Side chain by side chain: a minibinder against a coiled coil protein

The surface that concerns us today is an almost entirely helical stretch of a coiled coil domain-containing protein from Desulfovibrionaceae. Along it, leucines and a tyrosine lie among small residues, lysines and acidic side chains.

Here is the target sequence: MPEREQFGVRMDEKLKKFREKIDKTKSKAEARGQDFFSKYESELGKLESKYDLARYKLSLLRKGGQSAWEELKEGVDNAFHDLKDAIGKAKEKF

And here is the starting design, a minibinder of 90 residues: MQERVIENLRKEAEVAGVDTREVREALRRAEEGIRATDDPRQVQREADKFITMLLLQARLTGKLPSPDQLEQFEGHHLEIAQLIVEAARQ

Predicted starting complex, target first:
Amino acid sequence: MPEREQFGVRMDEKLKKFREKIDKTKSKAEARGQDFFSKYESELGKLESKYDLARYKLSLLRKGGQSAWEELKEGVDNAFHDLKDAIGKAKEKF
Amino acid sequence: MQERVIENLRKEAEVAGVDTREVREALRRAEEGIRATDDPRQVQREADKFITMLLLQARLTGKLPSPDQLEQFEGHHLEIAQLIVEAARQ
């Protein structure tokens, strides 16, 4: 019980940090001009969709109950790692 | 398990209301990949590929779900998660 709640809180905090990093990356792309932003809009959209998936997976973990915890947690970990990697790659481009 | 997962992905696509070539192709690929495996973890990966494409296309087309659509979408996806967990325990 407390471990599940603490994991949820920690992952919520990670999502907030990811949101901030994504917003910063988008702002950098916008600051480089509309032509540059339009060129990379699809890649930024992919970043947003990975963020949405990660947030969604975390919500499922909270709703899925104790018996599903281990499998749902694996899904959350995978989505968060994928999102972290995508953010890192995006920061290298912008 | 595979067919039940596929049915729920189809319902998610219907609820999202995003009908693009990319979504239709992604669903077809997910159906093929899910039918090709008995591994619940591979089924989960195939479902996630589709859901990621669906979310991307929703953003690109400006389709924003209503609260009711989000609730229905979540219900179908929760059923998928339960099917995968049950299969992994067998």
């Amino acid at each position: 019980m407390p471990e599940r709640e603490q994991f949820g809180v920690r992952m919520d905090e990670k999502l907030k940090k990811f949101r901030e990093k994504i917003d910063k990356t988008k702002s950098k792309a916008e600051a480089r001009g509309q032509d540059f932003f339009s060129k990379y809009e699809s890649e930024l959209g992919k970043l947003e969709s990975k963020y949405d998936l990660a947030r969604y997976k975390l919500s499922l973990l909270r709703k899925g109950g104790q018996s599903a915890w281990e499998e749902l947690k694996e899904g959350v970990d995978n989505a968060f790692h994928d999102l972290k990697d995508a953010i890192g790659k995006a920061k290298e481009k912008f | 398990m595979q067919e039940r997962v596929i049915e729920n992905l189809r319902k998610e696509a219907e609820v999202a209301g995003v009908d693009t070539r990319e979504v239709r192709e992604a669903l077809r690929r997910a159906e093929e990949g899910i039918r090709a495996t008995d591994d619940p973890r591979q089924v989960q990966r195939e479902a996630d590929k589709f859901i990621t494409m669906l979310l991307l296309q929703a953003r690109l087309t400006g389709k924003l779900p209503s609260p009711d659509q989000l609730e229905q979408f979540e219900g179908h996806h929760l059923e998928i998660a339960q099917l995968i967990v049950e299969a992994a325990r067998q």

Structures and effects on binding alike were computed, so take them as plausible estimates rather than measurements. A script chose the mutations, and each mutant was compared with the best design up to that point, which I will call the parent sequence.

We begin with L56K, in the binder's third helix. The starting design had no reliable placement on the target, so I cannot say what Leu56 touched. The mutant ranked about the same and was set aside. Trading a hydrophobic side chain for a positive one left the placement unresolved.

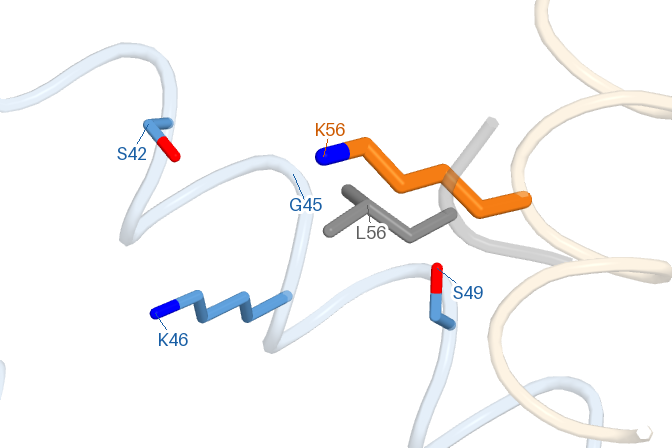
L56K is shown near target Ser42, Gly45, Lys46 and Ser49, with the old side chain in gray, the new one in orange and target residues in blue. These views use one predicted model apiece and draw its polar contacts as dashes; the text goes by what most predictions agree on, which may be fewer bonds.

A81V enlarged a small side chain in the binder's fourth helix, where again no contacts could be assigned beforehand. It was predicted to improve binding and entered the parent sequence. The binder now adopted a defined position, with Val81 against target Glu71 and Leu72. The added methyl groups probably filled space that alanine could not reach.

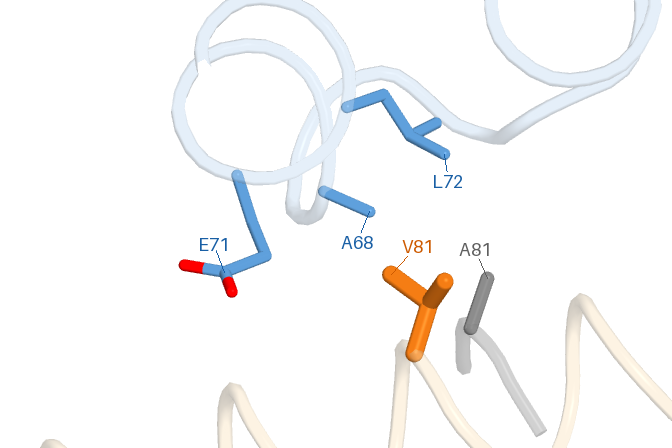
A81V is shown with target Ala68, Glu71 and Leu72.

One turn back along that helix, L78W replaced a leucine that rested on target Leu60 and Lys63. This mutant ranked worse. Tryptophan kept only Leu60, and contacts shifted elsewhere: binder Ile51, for instance, left target Leu53 and Tyr56, while binder Leu55 reached target Ser49. The bulky ring may have nudged the whole binder out of its seat.

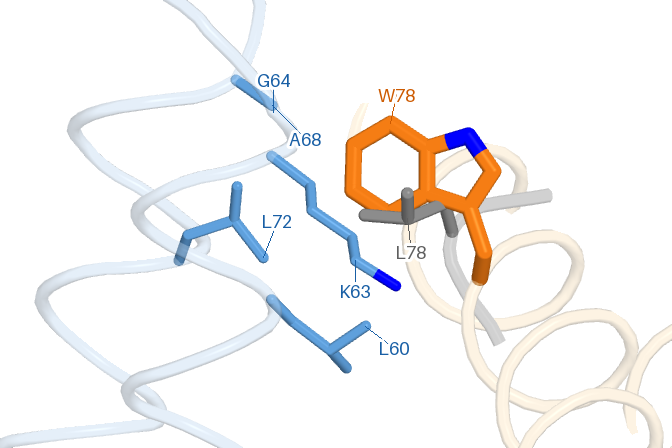
L78W is shown with target Leu60, Lys63, Gly64, Ala68 and Leu72.

R59E reversed a charge on the third helix, where binder Arg59 lay against target Glu48 and formed salt bridges with it and Asp52. The mutation was predicted to be severely damaging, and the binder could no longer be placed with confidence. The likely reason is that a glutamate facing this acidic patch turned attraction into repulsion.

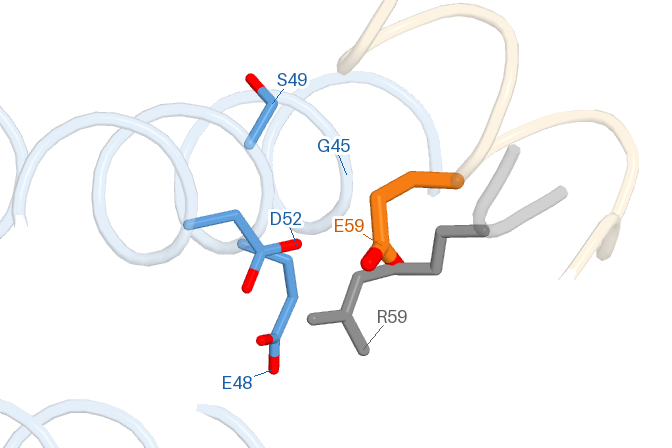
R59E is shown with target Gly45, Glu48, Ser49 and Asp52.

I84V trimmed a fourth-helix side chain that leaned on target Glu71. It was predicted to be tolerated, with no clear gain, so the parent sequence stood. Valine only grazed Glu71, binder Leu78 picked up target Leu72, and some third-helix packing was lost. Close packing at position 84 apparently mattered little.

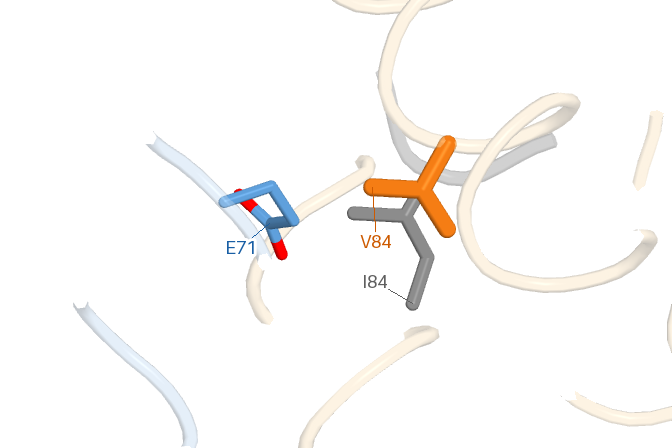
I84V is shown with target Glu71.

I84K put a positive charge in place of that same isoleucine beside target Glu71. This mutant ranked lower. Yet the lysine formed salt bridges with target Glu71 and Glu74, while elsewhere binder Glu12 lost its hydrogen bond to target Tyr56. The contacts offer no clear explanation, although exposed salt bridges often barely repay the cost of taking water away from their charges.

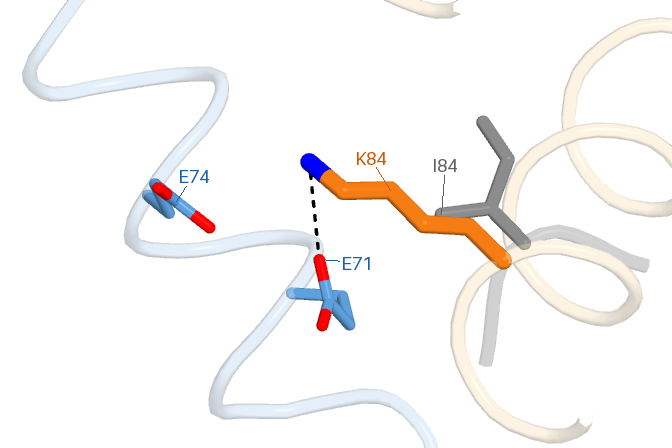
I84K is shown with target Glu71 and Glu74.

Now consider H77Y, also in the fourth helix, where the histidine nestled against target Tyr56 and Leu60. It was expected to reduce affinity. Tyrosine kept those partners and added a hydrogen bond to target Lys57, but binder Glu12 and Ile51 lost their hold on target Tyr56, and binder Leu78 left target Lys63. Making room for the longer ring seems to have cost more than it gained.

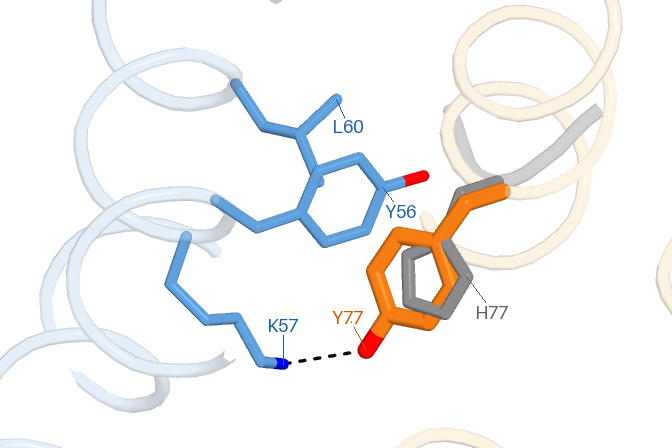
H77Y is shown with target Tyr56, Lys57 and Leu60.

L78E introduced an acid where the binder's leucine met target Leu60 and Lys63. It was predicted to impair binding greatly, and no dependable arrangement of the complex emerged. Glutamate can pair with lysine, but the leucine had presumably been using the lysine's hydrocarbon stem as part of a nonpolar surface, a poor place to bury a charge.

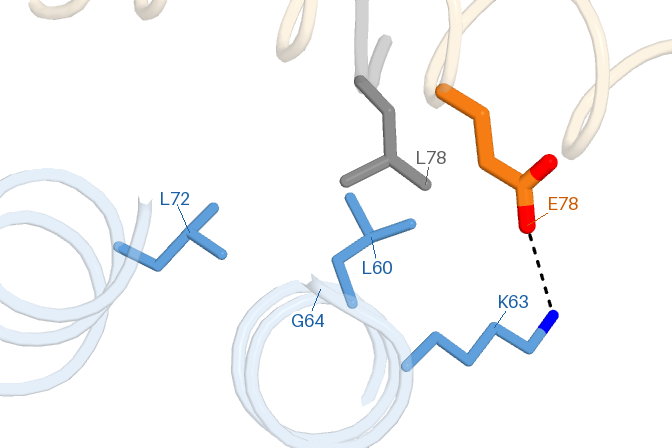
L78E is shown with target Leu60, Lys63, Gly64 and Leu72.

D48Q/L55N changed the third helix, where binder Asp48 had a salt bridge to target Lys57 and binder Leu55 touched target Asp52 and Leu53. The double mutant ranked far worse, and its position on the target became uncertain. Losing either the charge pair or the hydrophobic contact could have been responsible, and neither mutation was tried alone.

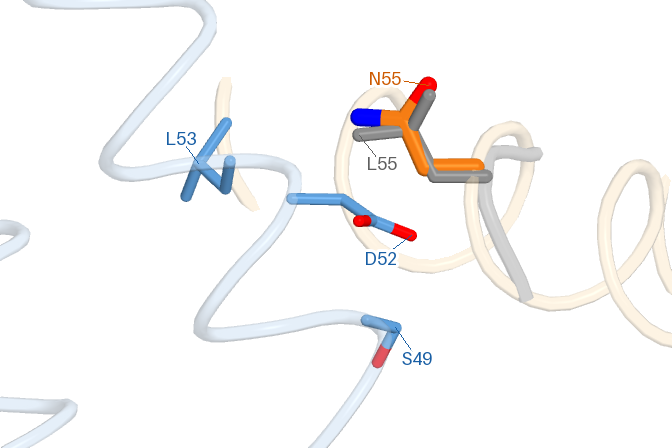
L55N is shown with target Ser49, Asp52 and Leu53, with the mutant superimposed on the parent's pose.

F73L/A88K altered the fourth helix. Binder Phe73 had lain against target Tyr56, whereas Ala88 had no consistent partner. The pair was predicted to be advantageous, and both mutations were carried forward. Leu73 made a backbone hydrogen bond to target Tyr56, Lys88 formed a salt bridge with target Glu71, and binder Leu78 reached target Leu72, although some other contacts disappeared. The new charge pair is a tempting explanation, but we cannot divide the credit.

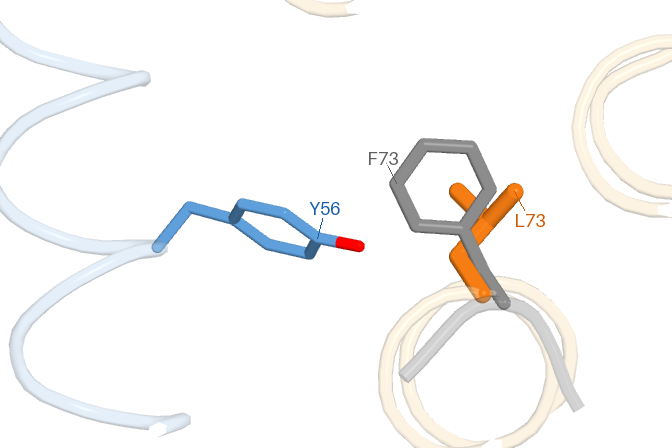
F73L is shown with target Tyr56.

Q44A shortened a third-helix glutamine that was hydrogen bonded to target Glu71. The mutant ranked higher and became the parent sequence. Alanine hardly reached Glu71, and no new contact appeared to explain the gain. Perhaps the glutamine had been crowding a carboxylate that binder Lys88 now also engaged, but that is conjecture.

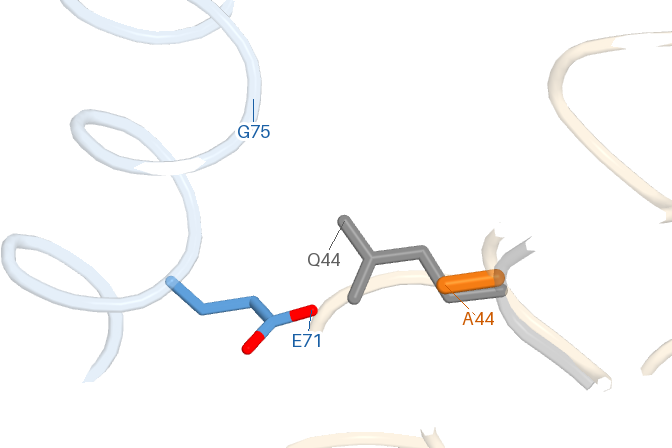
Q44A is shown with target Glu71 and Gly75.

H77L/V81L placed leucines on successive turns of the fourth helix. His77 had been touching target Tyr56 and Leu60, and Val81 target Glu71 and Leu72. The combination was expected to reduce affinity sharply, and it gave no trustworthy binding geometry. Leucine lacks histidine's flat, polar ring and reaches farther than valine, so shape may have outweighed hydrophobicity at either site or both.

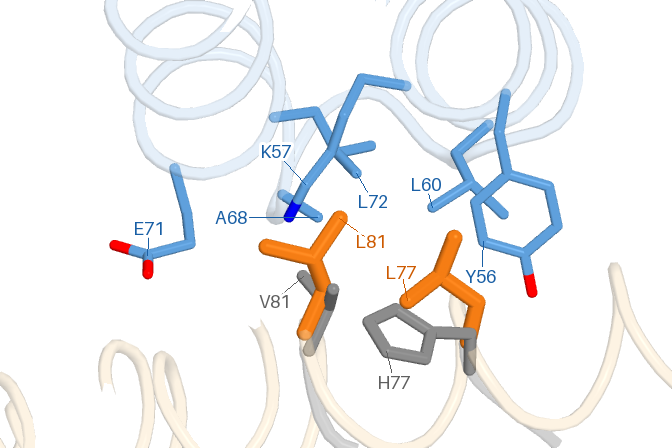
H77L/V81L is shown superimposed on the parent's pose, with target Tyr56, Lys57, Leu60, Ala68, Glu71 and Leu72.

L78K brought a positive charge to binder position 78, whose leucine by then contacted target Leu60, Lys63 and Leu72. This mutant ranked far lower. The lysine retained only Leu60. As with glutamate, a charged group was probably ill suited to this nonpolar site, and the like charge of target Lys63 may have added to the penalty.

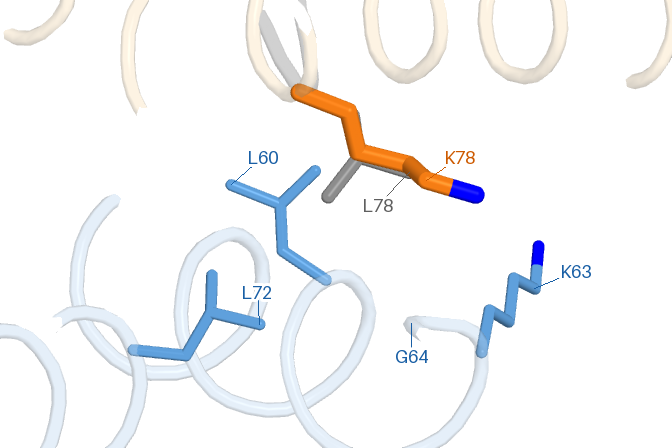
L78K is shown with target Leu60, Lys63, Gly64 and Leu72.

V43I added a carbon to a third-helix valine that made no lasting contact with the target. The predicted effect was neutral, and the mutation was not kept. Isoleucine did not engage the target either, as one might expect of a conservative change away from the interface.

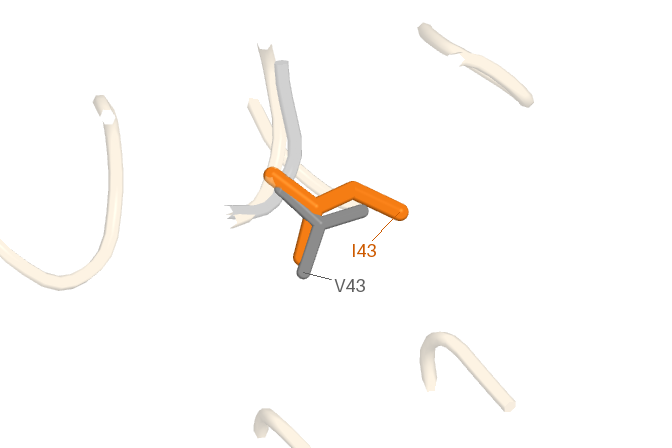
V43I is shown with no target residue near enough to be drawn.

E12M took us to the binder's first helix, where Glu12 by this stage only brushed target Tyr56. The mutation was expected to enhance affinity, and it joined the parent sequence. Methionine also just brushed the tyrosine, but binder His77 gained a hydrogen bond to it, while binder Ile51 and Leu73 lost their contacts there. Binder Leu56 gained a backbone hydrogen bond to target Ser49. The benefit may have been indirect, with removal of a charge letting the interface settle differently.

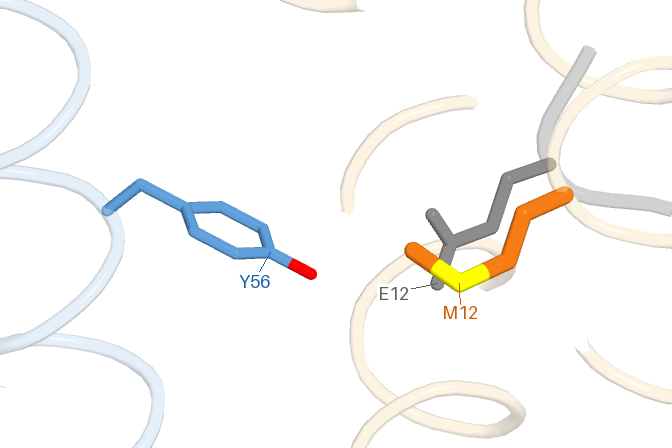
E12M is shown with target Tyr56.

L78F/I84E returned to the fourth helix. Leu78 sat among target Leu60, Lys63, Gly64 and Leu72, while Ile84 made only glancing contact with target Glu71. The pair was predicted to impair binding. Phenylalanine lost Leu72, Glu84 pressed a negative charge against target Glu71, and binder Val81 lost its contact with that residue. Poor ring fit, charge repulsion or both could account for this.

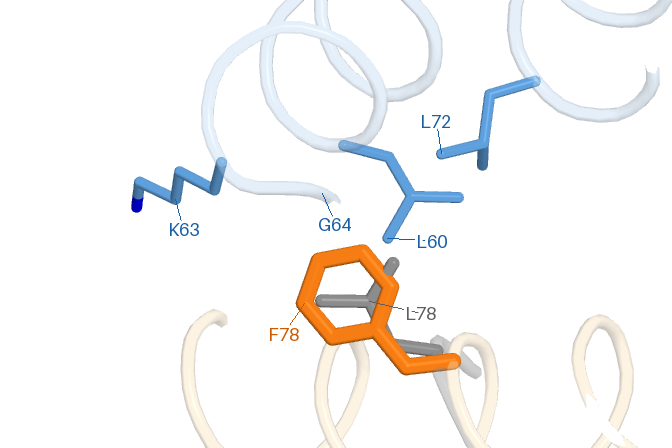
L78F is shown with target Leu60, Lys63, Gly64 and Leu72.

E32R/E71D changed the binder's own Glu32 and Glu71, in its second and fourth helices, neither of which had a stable partner on the target. The mutant ranked about level, and the parent sequence was retained. Arg32 stayed out of contact, while Asp71 formed a salt bridge with target Lys63. That lysine already paired with binder Glu74 in the parent, so another acid may have had little to add.

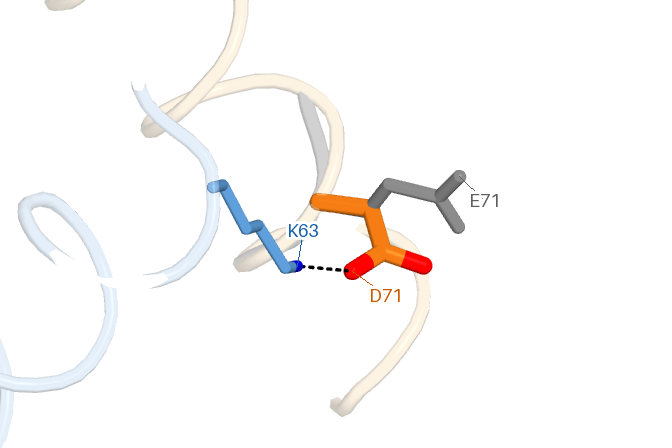
The binder mutation E71D is shown with target Lys63.

The best design of the series therefore carried E12M/Q44A/F73L/A81V/A88K. It ranked far better than the start, and its interface was predicted with confidence.

Here is its sequence: MQERVIENLRKMAEVAGVDTREVREALRRAEEGIRATDDPRQVAREADKFITMLLLQARLTGKLPSPDQLEQLEGHHLEIVQLIVEAKRQ

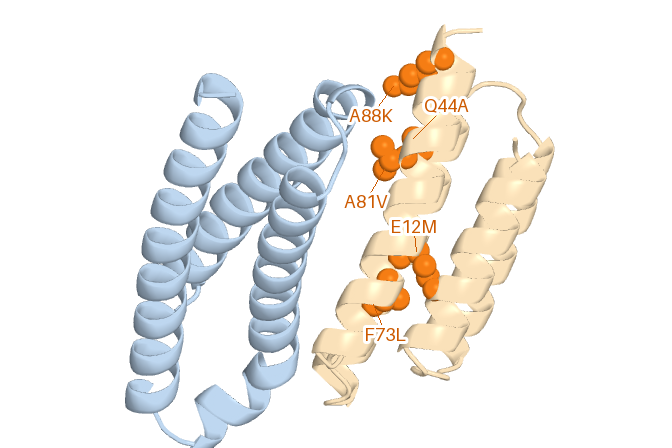
The whole final complex is shown with the target in pale blue, the binder in pale orange and the side chains that differ from the start as orange spheres.

So what did this target want from a binder? The predictions favored a hydrophobic center with complementary charges around it, presented by the binder's third and fourth helices. On the third helix, Thr52 and Leu55 covered target Leu53, and Leu56 lay against target Lys46 and Ser49. Flanking them, binder Asp48 paired with target Lys57, and binder Arg59 offered a positive charge to target Glu48 and Asp52.

On the fourth helix, the predictions favored histidine at 77 against target Tyr56 and Leu60, leucine at 78 between target Leu60, Lys63 and Leu72, and a compact valine at 81 against target Glu71 and Leu72. Binder Val85 extended this strip to target Ala68, while binder Glu74 and Lys88 met target Lys63 and Glu71, respectively. At the binder's margins, methionine at 12 and alanine at 44 were preferred to the polar residues they replaced.

The changes to avoid, by these predictions, were an acid at binder position 59, either charge or a bulky tryptophan at 78, tyrosine at 77 and lysine at 84. D48Q/L55N, H77L/V81L and L78F/I84E were also disfavored, though only as pairs. An added hydrogen bond or salt bridge was no guarantee of a higher rank, so each is best judged together with its effect on the packing around it.